Antibody mutations at an interface with sporulation initiation phosphotransferase F

The target, sporulation initiation phosphotransferase F from Nitrososphaeria: MSSSSDKSIIIVDDEIELADLFKEFLKKEGFNAISFTDPIMALEYFRETSGKHSLIITDMRMPDINGIDLAKNIREINNEIKIFLMTAFDAKDLKDHENFKIARIDRIIQKPIRFPDLREMINDAWKK

The starting antibody Fv: VH: EVQLVESGGGLVQPGGSLRLSCAASGFTFSRRNMNWVRQAPGKGLEWVGQILNKDDGSTTHYAESVKGRFTISRDDSKNSLYLQMNSLKTEDTAVYYCARGFSSVGIISYWGQGTTVTVSS VL: DIVMTQTPLSLSVTPGQPASISCKSSQSSLDDGDNAFYNWVLQKPGQSPQRLIYEYMIRASGVPDRFSGSGSGTDFTLKISRVEAEDVGVYYCMQSGETMTFGQGTKLEIK

Modelled complex:
């Protein structure tokens, strides 16, 4: 959609080069994107800006706070934002996580992640 | 600063064995997929194999040309990548590069300087 | 077995002129879901390889914007809008997934 530059995406991945790669890809596709390598910083940023974003893409495994726990904290602030979780874990194992139900993940993305597939998943999520 | 330093190359006879090492620094080694890539004299690049990061179980994958003869391992406590080469053939003669990938995408981001392996009688 | 076919294998280019290198993977599928990651790597004379373009089109950090990539499915192209002397070297396309495969390389020279 030609107005996709008005849609805003937060990327959280502790691997800085990968977070930058996702950010650059999304910008090239016309999205507004900001990335964080620290999930605590991402959460603090989100508390101040929650109404400005329509999607969070987070990695599952990160230091200090994992992607499901981050999603749970996001849901305490904004119940409508879309949340994608990137993981190498089996979906069955994720369901055993104590905060999985509360997190209400909209899409689980299995690694390895293909950038064209990510673009399609984002577009699909915003069509409803 | 990211550094990858290969060592252990040398001259070996066909049928022999050699172990290469790669010392990594400047990044969280256990979080990265690591690769070996080789280049025969005057030839192009050839992927040898990969070992996945710790969280993905450090699973290994190999090119068909080296399966059963080469073994990739890593020691995350020492930030070191290894290549054990057995039953060496003259066609294994090459510069061997240690190469760093990402955890979530199949991309090589950094390359070492290489170490030379020569297999000849 | 995946084969990566580069064309041409050698280029001789006048400085300031464009260059284009094509790459094709032998792997085929019903849809792009069978796509590997497609990347370009440059090896300058006497140096180790270095990443140039990844996932068809994303320039690595520090790569000048005269380099561009495009493609879909198993076909992709590297273009240099204006070749400079520092661009000499061998360009490899590569496919990656559980295994990785490089093309034969394209040697770029200044004429």
């Amino acid at each position: 959609m030609s107005s996709s530059s008005d849609k805003s995406i937060i990327i959280v991945d502790d691997e800085i080069e990968l977070a930058d790669l996702f950010k650059e890809f999304l910008k090239k596709e016309g999205f507004n994107a900001i990335s964080f390598t620290d999930p605590i910083m991402a959460l603090e940023y989100f508390r101040e800006t929650s109404g400005k974003h329509s999607l969070i893409i987070t990695d599952m495994r990160m230091p200090d706070i994992n992607g499901i726990d981050l999603a749970k904290n996001i849901r305490e602030i904004n119940n409508e934002i879309k949340i994608f979780l990137m993981t190498a874990f089996d979906a069955k194992d994720l369901k055993d996580h104590e905060n999985f139900k509360i997190a209400r993940i909209d899409r689980i993305i299995q690694k390895p992640i293909r950038f064209p597939d990510l673009r399609e998943m984002i577009n699909d999520a915003w069509k409803k | 600063e990211v550094q990858l330093v290969e060592s252990g190359g040398g001259l070996v006879q066909p049928g022999g064995s050699l172990r290469l090492s790669c010392a990594a620094s400047g990044f969280t080694f256990s979080r990265r997929n690591m690769n070996w890539v080789r280049q025969a004299p005057g030839k192009g690049l050839e992927w040898v194999g990969q070992i996945l990061n710790k969280d993905d179980g450090s699973t290994t994958h190999y090119a068909e040309s080296v399966k059963g003869r080469f073994t990739i391992s890593r020691d995350d406590s020492k930030n070191s990548l290894y290549l054990q080469m057995n039953s060496l053939k003259t066609e294994d003669t090459a510069v061997y590069y240690c190469a760093r990938g990402f955890s979530s995408v199949g991309i090589i981001s950094y390359w070492g300087q290489g170490t030379t392996v020569t297999v000849s009688s | 077995d995946i084969v990566m076919t580069q064309t041409p294998l050698s280029l001789s280019v006048t400085p300031g002129q464009p260059a284009s290198i094509s790459c094709k993977s032998s792997q085929s599928s019903l849809d792009d879901g069978d796509n590997a990651f497609y990347n370009w790597v440059l090896q300058k004379p006497g140096q180790s390889p270095q990443r140039l373009i990844y996932e068809y089109m994303i320039r690595a950090s520090g790569v000048p914007d005269r380099f561009s990539g495009s493609g879909s499915g198993t076909d992709f192209t590297l273009k240099i809008s204006r070749v400079e002397a520092e661009d000499v070297g061998v360009y490899y396309c590569m496919q990656s997934g559980e295994t990785m495969t490089f093309g034969q390389g394209t040697k770029l020279e200044i004429k």

The target site has an acidic patch (D14, E15, E17, D59) near R61, a hydrophobic helical surface (L18, L21, F22, F25, F115), and a loop running from K111 to R114. Antibody residues are marked heavy or light, and unmarked residues belong to the target. Numbering is sequential along each chain.

All structures and outcomes here are computed predictions, not laboratory measurements. Each mutant is compared with the parent sequence, the best design up to that point.

1. What does heavy R32->N + heavy F102->L do? It is predicted to impair binding. In the parent sequence, heavy R32 in CDR-H1 forms salt bridges with E15 and E17, while heavy F102 in CDR-H3 rests against E17 and L18. The mutant cannot be placed reliably, and the lost charge, the lost ring or both could be responsible.

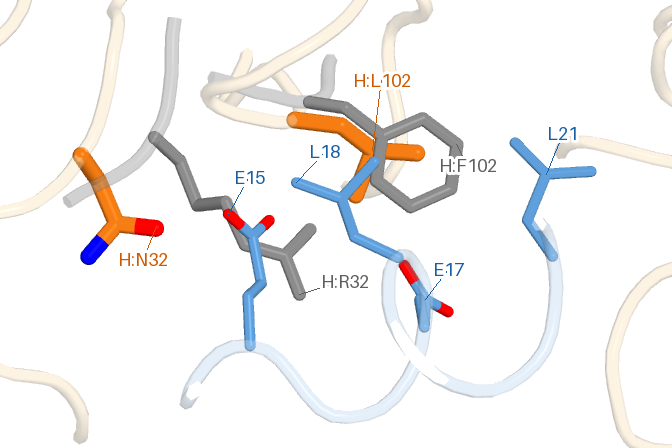
Heavy R32->N + heavy F102->L near E15, E17, L18 and L21, with old side chains gray, new ones orange and target residues blue. In every panel, a dashed line is a polar contact in that particular model; the text goes by what most predictions agree on, which may be fewer bonds.

2. How does heavy S103->G fare in CDR-H3? The calculation disfavors it. Serine hydrogen-bonds to E15 through both backbone and side chain, whereas the mutant has no dependable modelled position. Glycine removes the hydroxyl and may also loosen the loop.

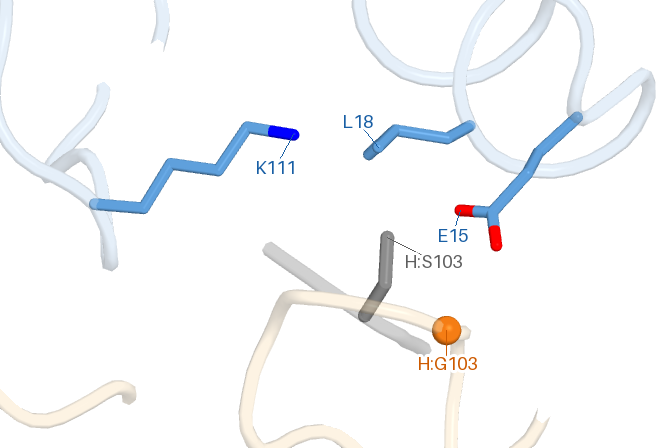
Heavy S103->G with E15, L18 and K111.

3. What follows from heavy R31->N + heavy R100->H? The predicted effect is negative. Heavy R31 in CDR-H1 pairs with D14 and D59 and hydrogen-bonds to the R61 backbone, while heavy R100 in CDR-H3 pairs with E17. The mutant's placement is uncertain. Removing positive charge opposite the acidic patch is a plausible cause, though neither mutation is tested alone.

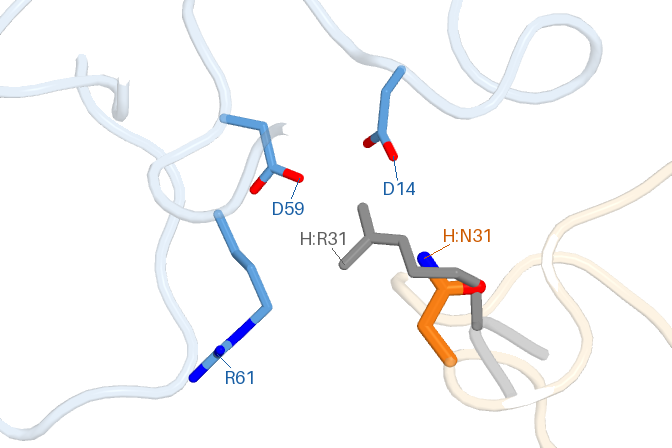
Heavy R31->N with D14, D59 and R61.

4. What about heavy D56->F + light M57->S? Predicted binding is improved, and this becomes the parent sequence. In CDR-H2, heavy D56 touches A88, and phenylalanine reaches K111 as well. In CDR-L2, light M57 lies against F25, whereas serine only grazes K28. Heavy V105 and light F37 lose some packing, so the contacts do not readily explain the gain, and neither mutation can take sole credit.

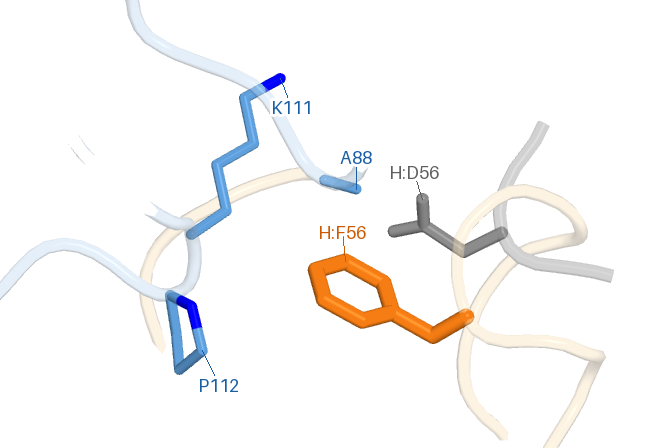
Heavy D56->F with A88, K111 and P112.

5. How does CDR-H3 respond to heavy S104->Y? The mutation is computed to be unfavorable. Serine sits against K111 and shares a backbone-to-backbone hydrogen bond with I113. With tyrosine, no reliable arrangement emerges, perhaps because a ring cannot fit where the backbones approach so closely.

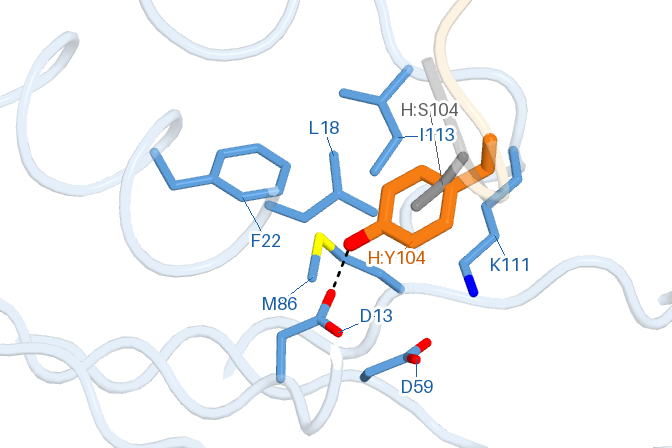
Heavy S104->Y with surrounding target residues, including L18, F22, K111 and I113.

6. What is the effect of heavy R32->K? Predicted binding is essentially unchanged, so arginine stays. Lysine still touches E15 but gives up the salt bridges to E15 and E17, while heavy Y110 gains a hydrogen bond to E17. Those bridges appear dispensable, or the new bond compensates.

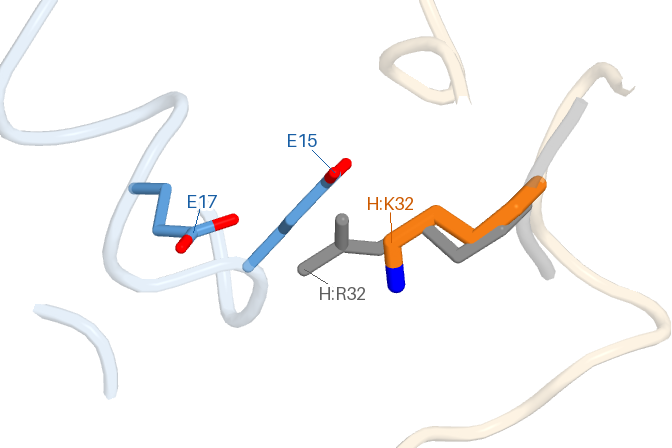
Heavy R32->K with E15 and E17.

7. What does heavy F102->L do alone? Predicted binding is reduced. Phenylalanine covers E15, E17 and L18, while leucine reaches only the latter two. A new hydrogen bond from heavy S109 to E17 does not rescue it. The broad ring probably fits this surface better, and its loss may have contributed to the first mutant's result.

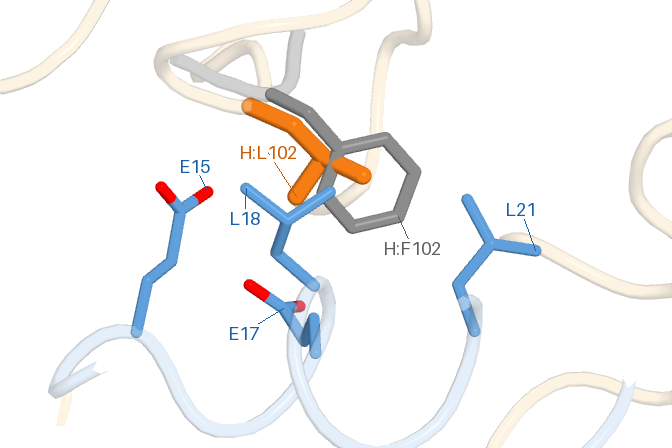
Heavy F102->L with E15, E17, L18 and L21.

8. How does heavy F56->E compare? The predicted effect is about neutral, and phenylalanine stays. Glutamate keeps the contact with A88 and loses that with K111. Such different side chains faring alike suggests that this position does not require a ring.

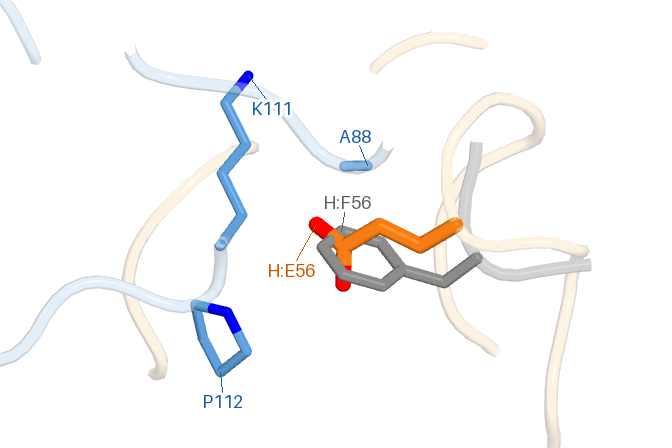
Heavy F56->E with A88, K111 and P112.

9. What happens with heavy G106->Y in CDR-H3? It is strongly favored by the calculation and joins the parent sequence. Glycine has no consistent target contact, whereas tyrosine lies against P112, which heavy F56 now touches too. Aromatic rings often stack well on proline, a likely source of the gain.

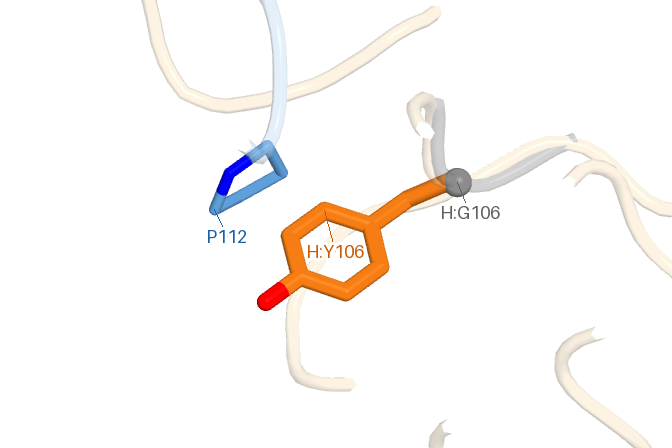
Heavy G106->Y with P112.

10. What comes of heavy R32->K + light D34->L? Predicted binding stays about level, and neither is carried forward. Lysine again touches E15 without the salt bridge. In CDR-L1, the backbone of light D34 hydrogen-bonds to R114, while leucine makes no lasting contact. Heavy Y110 gains a hydrogen bond to E17 and heavy S104 loses one to K111, so gains and losses may offset each other.

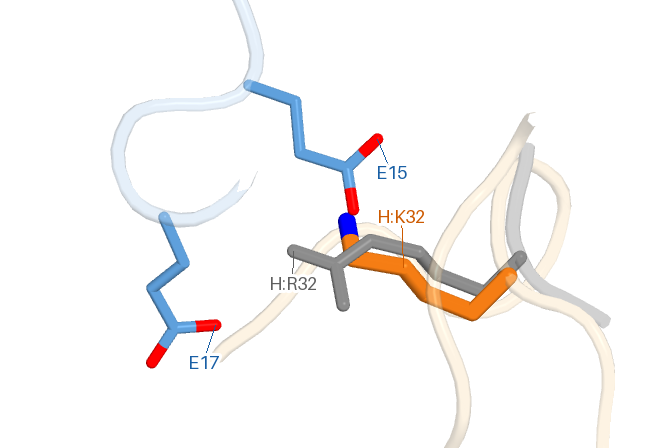
Heavy R32->K with E15 and E17.

11. How does heavy D55->K fare in CDR-H2? It is predicted to impair binding severely. Aspartate forms a salt bridge with R61, whereas lysine sets a positive charge against that arginine. Repulsion in place of attraction probably dominates, although heavy S104 also loses its hydrogen bond to K111 and heavy R32 regains a bridge to E17.

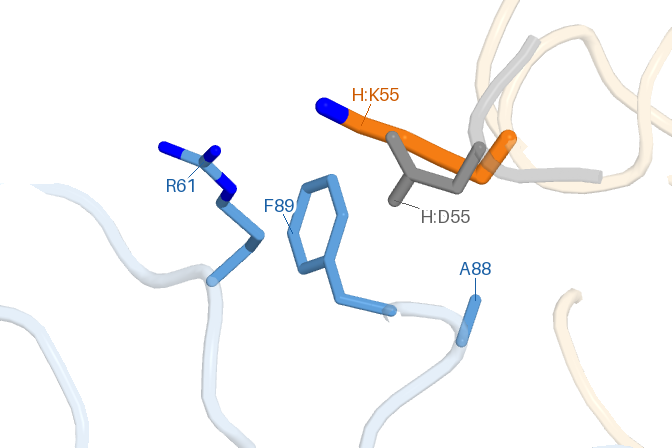
Heavy D55->K with R61, A88 and F89.

12. What does heavy Y106->W bring? The predicted effect is positive, and tryptophan enters the parent sequence. Both rings rest on P112, but heavy V105 now reaches F22 and F115, and heavy F102 trades E15 for L21. The larger ring may seat CDR-H3 better on the hydrophobic surface.

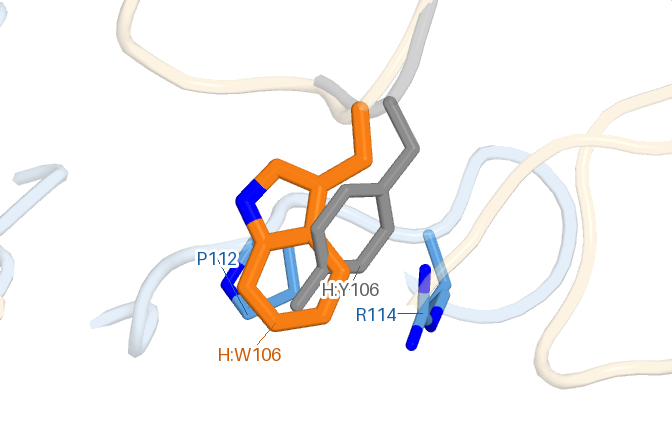
Heavy Y106->W with P112 and R114.

13. What about heavy S103->N? The calculation strongly disfavors it. Asparagine keeps the backbone hydrogen bond to E15, but its side chain bonds to K111 instead of E15. Heavy F102 regains E15, and light F37 loses R114. Together with the glycine result, this suggests that a small hydroxyl aimed at E15 matters.

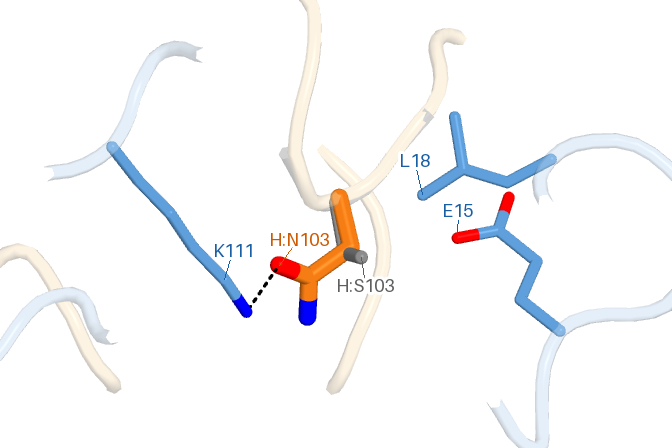
Heavy S103->N with E15, L18 and K111.

14. How does CDR-L2 respond to light E55->D? Predicted binding is reduced. Both acids touch F115, so that contact alone does not explain the result. Light I58 gains F115, but heavy V105 loses F22 and light F37 loses I113 and R114, hinting that the shorter side chain shifts nearby packing.

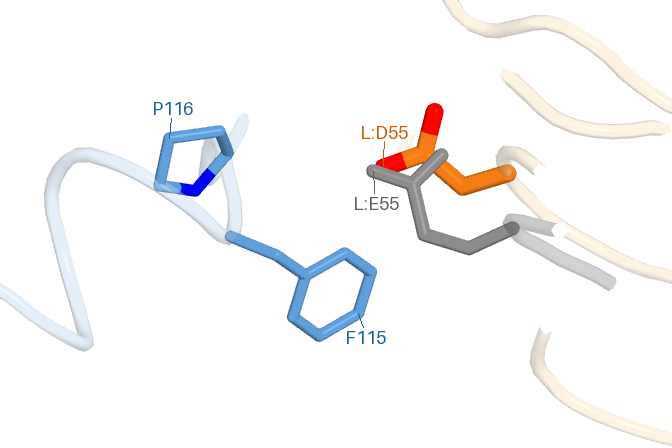
Light E55->D with F115 and P116.

15. What follows from heavy V105->S in CDR-H3? The predicted effect is strongly negative. Valine nestles among L18, F22, I113 and F115, while the mutant yields no trustworthy placement. A small polar side chain probably leaves this hydrophobic pocket poorly filled.

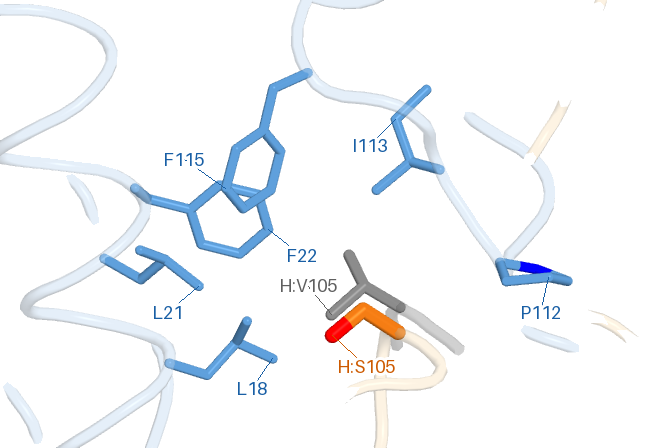
Heavy V105->S with L18, L21, F22, P112, I113 and F115.

16. What does heavy V105->Y do? It is computed to be highly unfavorable. Tyrosine keeps valine's contacts with L18, F22 and F115, adds P112 and hydrogen-bonds to the I113 backbone. However, heavy S104 loses its hydrogen bonds to K111 and I113, and light F37 loses contact with I113. The extra bulk seems to displace its neighbors, outweighing gains here and elsewhere.

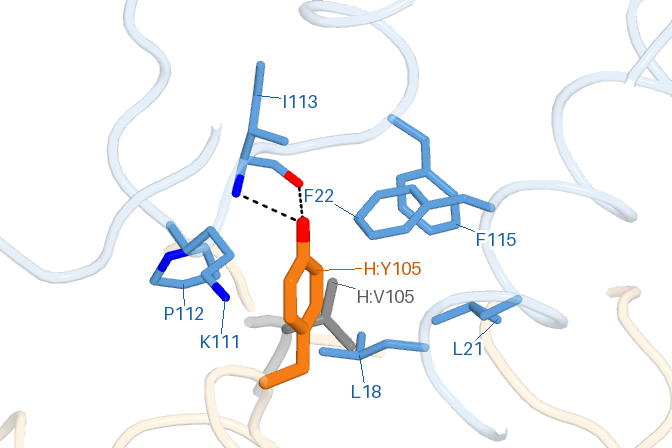
Heavy V105->Y with L18, L21, F22, K111, P112, I113 and F115.

The best design of the series carries heavy D56->F + heavy G106->W + light M57->S. Its predicted binding is greatly improved over the start, and its interface is modelled with confidence.

Its sequence: VH: EVQLVESGGGLVQPGGSLRLSCAASGFTFSRRNMNWVRQAPGKGLEWVGQILNKDFGSTTHYAESVKGRFTISRDDSKNSLYLQMNSLKTEDTAVYYCARGFSSVWIISYWGQGTTVTVSS VL: DIVMTQTPLSLSVTPGQPASISCKSSQSSLDDGDNAFYNWVLQKPGQSPQRLIYEYSIRASGVPDRFSGSGSGTDFTLKISRVEAEDVGVYYCMQSGETMTFGQGTKLEIK

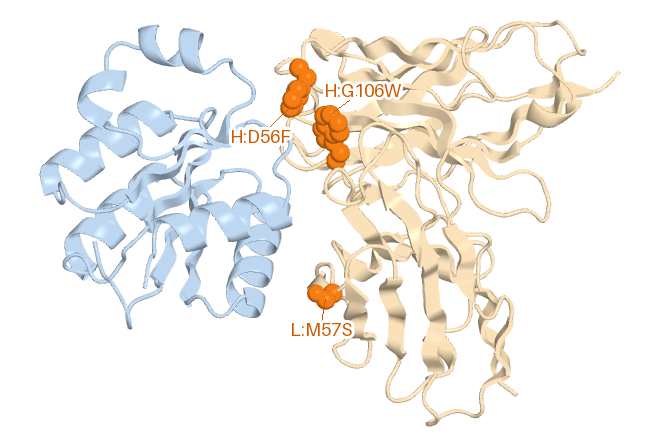
The whole final complex, with the target pale blue, the antibody pale orange and side chains that differ from the start as orange spheres.

Against this target, the predictions favor a closely fitted CDR-H3: phenylalanine at heavy 102 over E17, L18 and L21, serines at heavy 103 and 104 bonding to E15 and the K111 loop, and a compact hydrophobic valine at heavy 105. At heavy 106 they favor a large aromatic ring on P112, with tryptophan ahead of tyrosine.

Around that core, they favor an acid at heavy 55 facing R61, glutamate over aspartate at light 55, and arginines at heavy 31 and 100 facing the acidic patch, though these two are only tested together. Heavy 32 tolerates lysine, and heavy 56 tolerates glutamate. The predictions argue against positive charge beside R61, extra bulk at heavy 103 to 105, loss of the heavy 103 hydroxyl, and a small polar residue in the pocket around heavy 105.